User: How does a small protein grip a hydrophobic patch that has charged residues along its edge? The target is a MerR family DNA-binding transcriptional regulator, and the binder has 64 residues.

Target: MRIGELARRSGVSVRSLRYYEEQRLLTSERSPRGQRHYREHDVERVLFLQRLYSAGLSSRTILELLPCVDSPSLANAQAALERMEQEREKLSAHIAELLRTRESLDEAMAAARRHMLEEAQAPTAACA

Starting binder: GKLTEEEKEKIFQEAVEIFNKKAKEAKEAKKKGEPYNPFFDSEPGQFLFNIYAYEEVEKLDALQ

The predicted pose of the binder on its target:
């Protein structure tokens, strides 16, 4: 199939597919006339790439995971699992940071609310 | 005791072959419009199965 049909079947733009090729995540074949063609398996691959990108993984990280399915072995499965665990740890650290940021916002909002209530309760004769 | 690395690799490859057979069956059933398990007709399924197979081989080795 040509790139337009791959885009329609996988639900991604042609621009995204060209990017995947640049990142060596997707490979085309050449027809006898030199046109780029894609296989039925490439639809499954693009859908898989979309899931991995949705999990926040970089193209470089995805390249490290693909040998687990392209060349299955204990070593490649172990490497894929270890990399996913490292990425999970990075995500957990980022979540903790965001939670601390939300706590800081909550404190600022609480302080602002207390100030507004103090102004509303102030005696009417406070001004000179 | 412990399994050798060669023995572990053989068990792992046997598990992968089981998935490949089931994947072939699922793709044939899908093509015919018959019921099939979508897990075996997907690369995410293959990926997760291979991770699971690795973990099970390591558990088996630990029991030896």
């Amino acid at each position: 199939m040509r790139i337009g049909e791959l885009a329609r079947r996988s639900g991604v733009s042609v621009r995204s597919l060209r990017y995947y090729e640049e990142q060596r995540l997707l490979t085309s074949e050449r027809s006898p006339r030199g046109q780029r063609h894609y296989r039925e398996h490439d639809v499954e691959r693009v859908l898989f790439l979309q899931r991995l990108y949705s999990a926040g993984l970089s193209s470089r990280t995805i390249l490290e995971l693909l040998p687990c399915v392209d060349s299955p072995s204990l070593a490649n499965a172990q490497a894929a699992l270890e990399r996913m665990e490292q990425e999970r740890e990075k995500l957990s650290a980022h979540i903790a940071e965001l939670l601390r940021t939300r706590e800081s916002l909550d404190e600022a909002m609480a302080a602002a609310r207390r100030h507004m209530l103090e102004e509303a309760q102030a005696p009417t004769a406070a001004c000179a | 005791g412990k399994l050798t690395e060669e023995e572990k690799e053989k068990i792992f490859q046997e598990a992968v072959e089981i998935f490949n057979k089931k994947a072939k069956e699922a793709k044939e059933a899908k093509k015919k419009g018959e019921p099939y398990n979508p897990f075996f007709d997907s690369e995410p399924g293959q990926f997760l199965f291979n991770i699971y197979a690795y973990e099970e081989v390591e558990k088996l080795d630990a029991l030896q």

Expert: It has to bury nonpolar surface while leaving polar groups with partners or access to water. The structures and outcomes here reflect how a computation sees the interface, and none is a laboratory measurement.

User: Round one puts F47W into the binder's second helix. What happens?

Expert: It is predicted to bind worse. Binder F47 sits among target F48, L65, C68, V69, A80 and M84. Tryptophan trades packing against L65 for a hydrogen bond to its backbone, and binder I51 loses target M84, suggesting that the larger ring disturbs the fit.

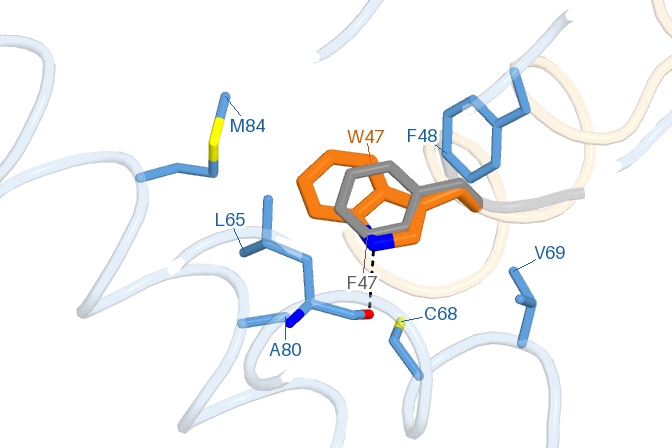
F47W among target F48, L65, C68, V69, A80 and M84, with the old side chain gray, the new one orange and target residues blue. Each close-up shows one of several predicted models, with close polar atoms joined by dashes; the discussion ignores those that don't recur across predictions.

User: What about E43L+F47G?

Expert: The calculation strongly disfavors it. Binder E43 originally makes a salt bridge with target R45 and a hydrogen bond with target H41. Leucine can make neither, and glycine removes the ring at 47. The variant cannot be placed reliably, so its contacts are unknown.

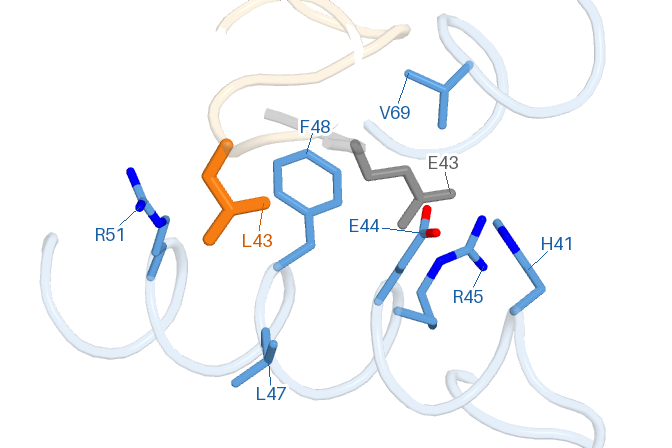
E43L overlaid on the earlier pose, near target H41, R45, F48 and V69.

User: And E43S+E55I?

Expert: Predicted binding is worse. Of binder E43's contacts, the short serine retains only target F48, and the salt bridge from binder K27 to target E44 also disappears. Isoleucine at 55 touches target L81 as glutamate did. The losses point toward serine, though the pair leaves that unproven.

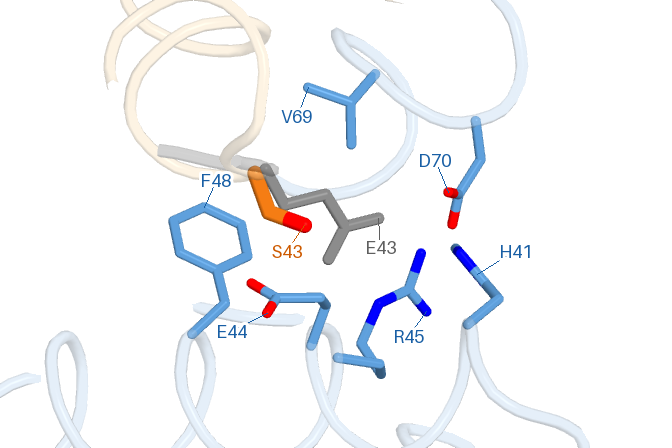
E43S beside target H41, E44, R45, F48, V69 and D70.

User: How does Y52R fare?

Expert: It is favored by the calculation and replaces the starting design as the current lead. Neither tyrosine nor arginine at this second-helix position keeps a steady contact with the target, so the contacts do not explain the gain.

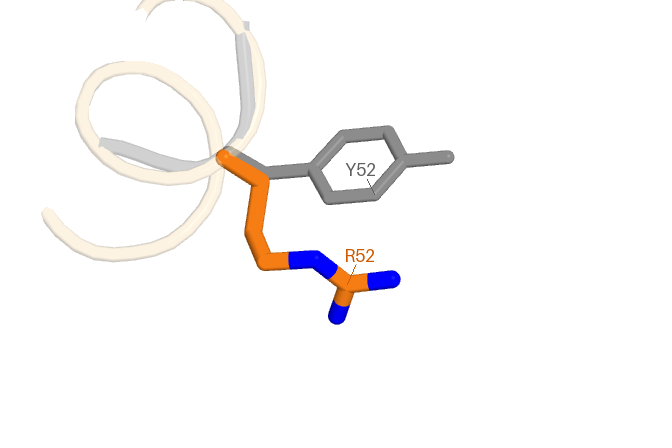
Y52R, with no target residue close enough to draw.

User: What does E43D+Q46D do?

Expert: It is predicted to bind far worse than the current lead, and no dependable arrangement emerges. In the lead, binder E43 reaches target H41 and R45, while binder Q46 rests against target V69. Shorter reach and extra negative charge near target D70 could both contribute.

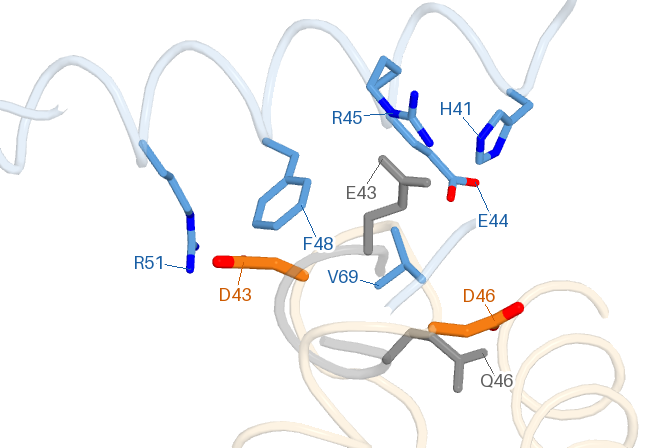
E43D+Q46D overlaid on the earlier pose, near target H41, R45, F48 and V69.

User: And P44E+E55R?

Expert: The calculation favors this pair, which joins Y52R in the current lead. Glutamate at binder 44 keeps proline's contacts with target F48 and R51 and adds a salt bridge to R51. Binder R55 still lies against target L81, and binder E43 picks up target V69. The new charge pair is a plausible cause, but neither substitution is tested alone.

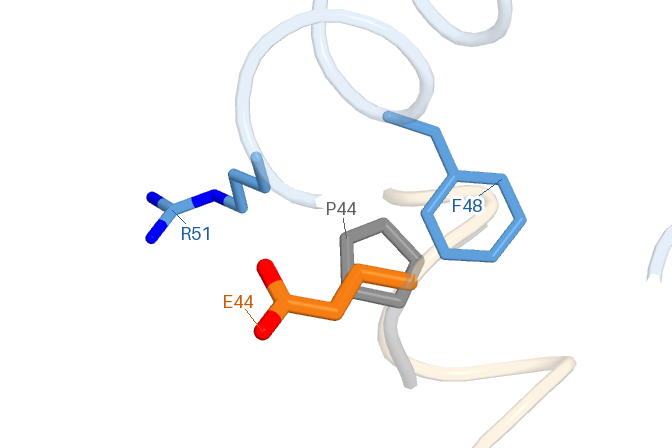
P44E beside target F48 and R51.

User: What comes of F12I+E44Y?

Expert: Modelled binding is far worse, with no trustworthy placement. In the lead, F12 on the binder's first helix covers target P72, S73, L74 and A77. Isoleucine may cover that surface poorly, while tyrosine at 44 gives up the charge that pairs with target R51.

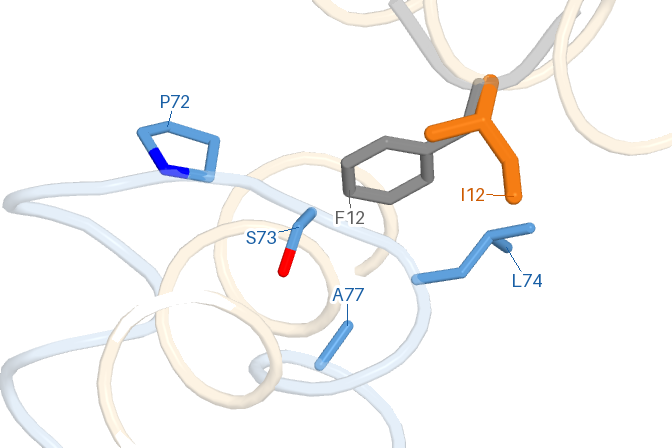
F12I overlaid on the earlier pose, with target P72, S73, L74 and A77.

User: How about K8L, in the first helix?

Expert: It is strongly disfavored by the calculation. Binder K8 only grazes target L74, and the variant's position is too uncertain to read. So slight a contact does not account for so large a drop.

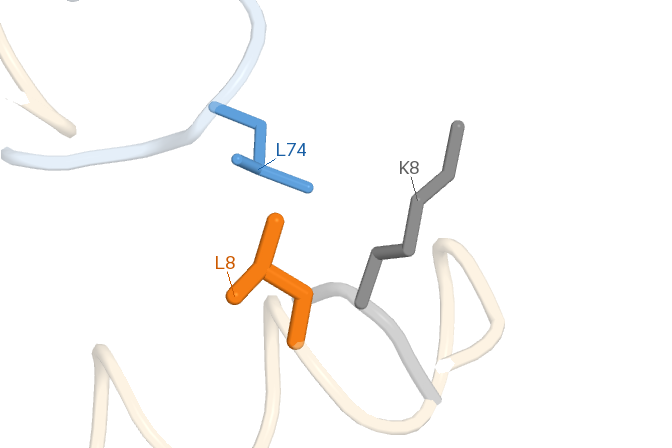
K8L overlaid on the earlier pose, near target L74.

User: And next door, E9I?

Expert: The prediction is for worse binding. Binder E9 lies against target S73 and L74 and hydrogen bonds to the L74 backbone, whereas isoleucine merely brushes L74. Binder K8 gains packing there, but binder Q13, K27 and E43 lose their links to target P72, E44 and V69, respectively. The backbone bond may help seat the whole helix.

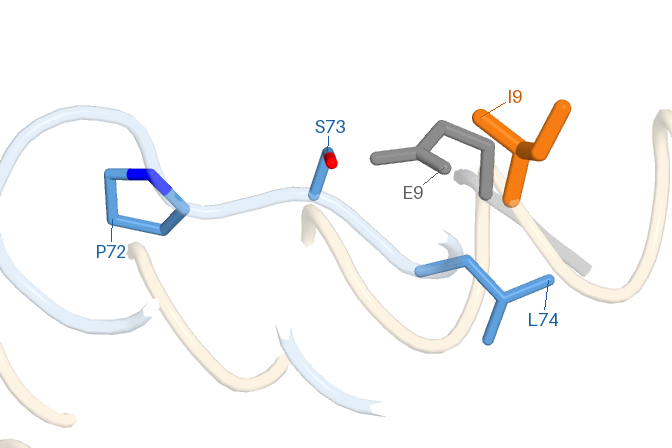
E9I beside target P72, S73 and L74.

User: What happens in the round with E43Q+E44Q?

Expert: Predicted binding is essentially unchanged, and the current lead stays. The salt bridges give way to hydrogen bonds, from binder Q43 to target H41 and R45 and from binder Q44 to target R51. Both glutamines still touch target F48. Neutral side chains of similar length apparently can stand in for the two charges.

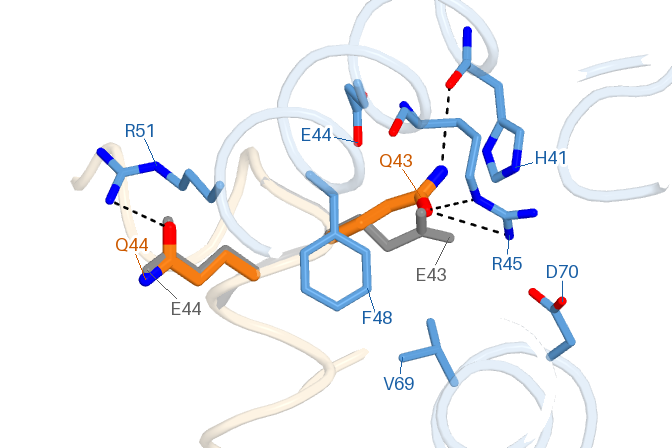
E43Q+E44Q near target H41, R45, F48 and R51.

User: And F12H+F47L?

Expert: This pair is predicted to bind far worse. Histidine at 12 loses target P72 and A77, and leucine at 47 loses target A80 and M84. Binder I51 also parts from target C68, A77 and M84. Both replacements seem to fill less of the nonpolar surface, though their effects cannot be separated.

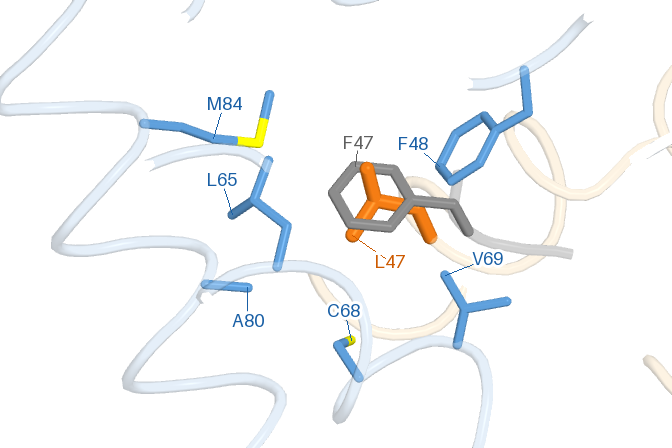
F47L among target F48, L65, C68, V69, A80 and M84.

User: What about I51V+Y54Q?

Expert: The calculation disfavors it heavily and settles on no reliable complex. In the lead's second helix, I51 contacts target C68, A77, A80, L81 and M84, while binder Y54 lies across target L74, A77, Q78 and L81. Trimming one and removing the other's ring probably sacrifices hydrophobic burial.

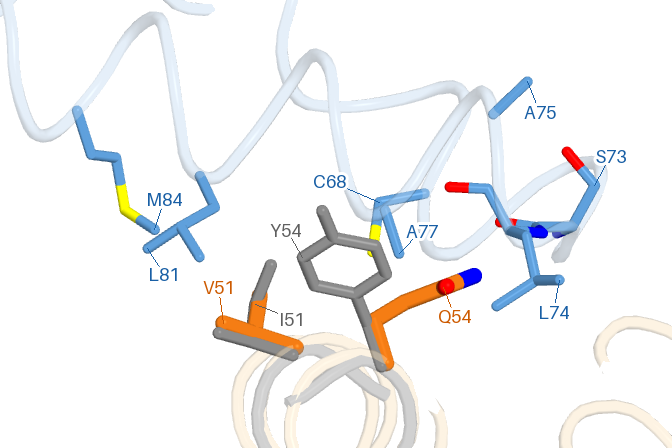
I51V+Y54Q overlaid on the earlier pose, near target C68, L74, A77, L81 and M84.

User: How does I18E+E43M do?

Expert: It is predicted to bind better, and both substitutions enter the current lead. Methionine keeps binder E43's packing against target E44, R45, F48 and V69. It gives up the hydrogen bonds and salt bridge, but also removes a negative charge close to target D70, so a long neutral chain may suit this edge. Binder position 18, in the first helix, has no steady target contact before or after, yet could still contribute.

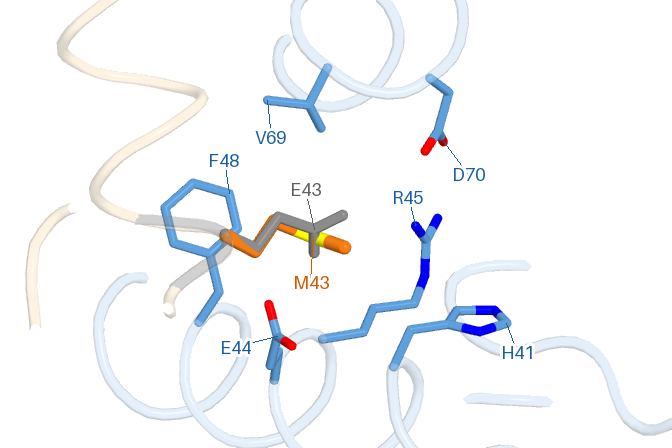
E43M beside target H41, E44, R45, F48, V69 and D70.

User: What does F47Q do?

Expert: It is disfavored by the calculation. Glutamine retains only target F48 and V69 from the ring's contacts, and binder I51 loses target C68, A77 and A80. A polar amide is probably a poor match for this hydrophobic pocket.

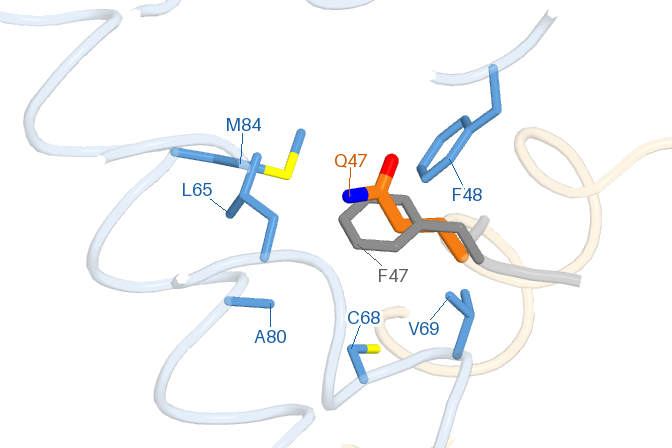
F47Q among target F48, L65, C68, V69, A80 and M84.

User: And F12R?

Expert: Binding is expected to be far worse. Like histidine, arginine keeps target S73 and L74 but loses P72 and A77. Binder E9 also loses its packing and its hydrogen bond to the target L74 backbone. The phenyl ring appears to support its neighbor's contacts as well as its own.

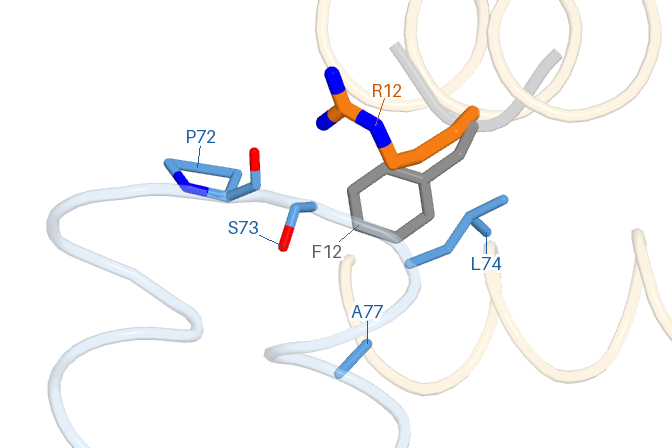
F12R beside target P72, S73, L74 and A77.

User: What about E44P+F47I?

Expert: The calculation strongly disfavors the pair. Proline at 44 touches target F48 but loses R51 and the salt bridge. Isoleucine at 47 reaches only target F48 and V69, and binder I51 loses target C68, A77 and M84. The branched chain likely underfills the pocket, though either substitution may contribute.

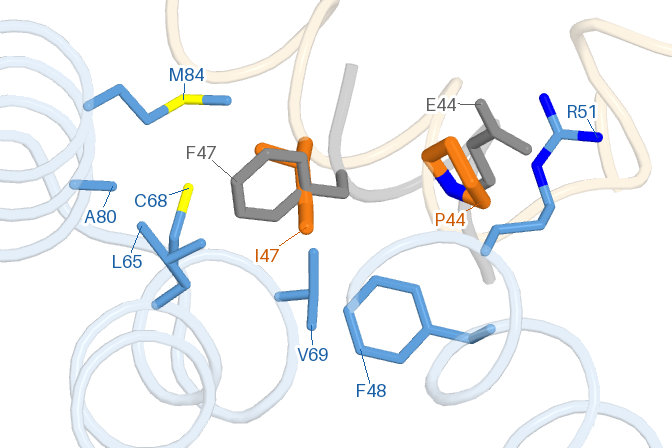
E44P+F47I with target F48, R51, L65, C68, V69, A80 and M84.

User: Which design is best overall?

Expert: The one carrying I18E+E43M+P44E+Y52R+E55R. It is predicted to bind far better than the start, with a confidently modelled interface.

Final binder: GKLTEEEKEKIFQEAVEEFNKKAKEAKEAKKKGEPYNPFFDSMEGQFLFNIRAYREVEKLDALQ

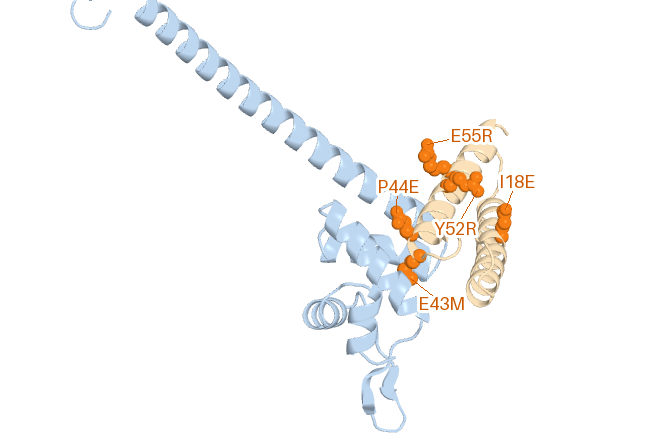
The final complex, with the target pale blue, the binder pale orange and the side chains of I18E+E43M+P44E+Y52R+E55R as orange spheres.

User: So what does this target want from a binder?

Expert: The predictions favor phenylalanine at binder 47, in the pocket between target F48 and M84, and at binder 12, over target P72 to A77. Binder I51 and Y54 extend that nonpolar surface, although they are only changed together. Glutamate at binder 9 supplies a hydrogen bond to the target backbone, and lysine is preferred to leucine at binder 8 for unclear reasons.

At the charged edge, paired substitutions suggest a long side chain at binder 43, with no charge required, and a glutamate or glutamine at binder 44 to meet target R51. The predictions argue against shrinking, enlarging or making polar the residue at 47, replacing the phenyl ring at 12, and, less certainly, shortening the side chain at 43.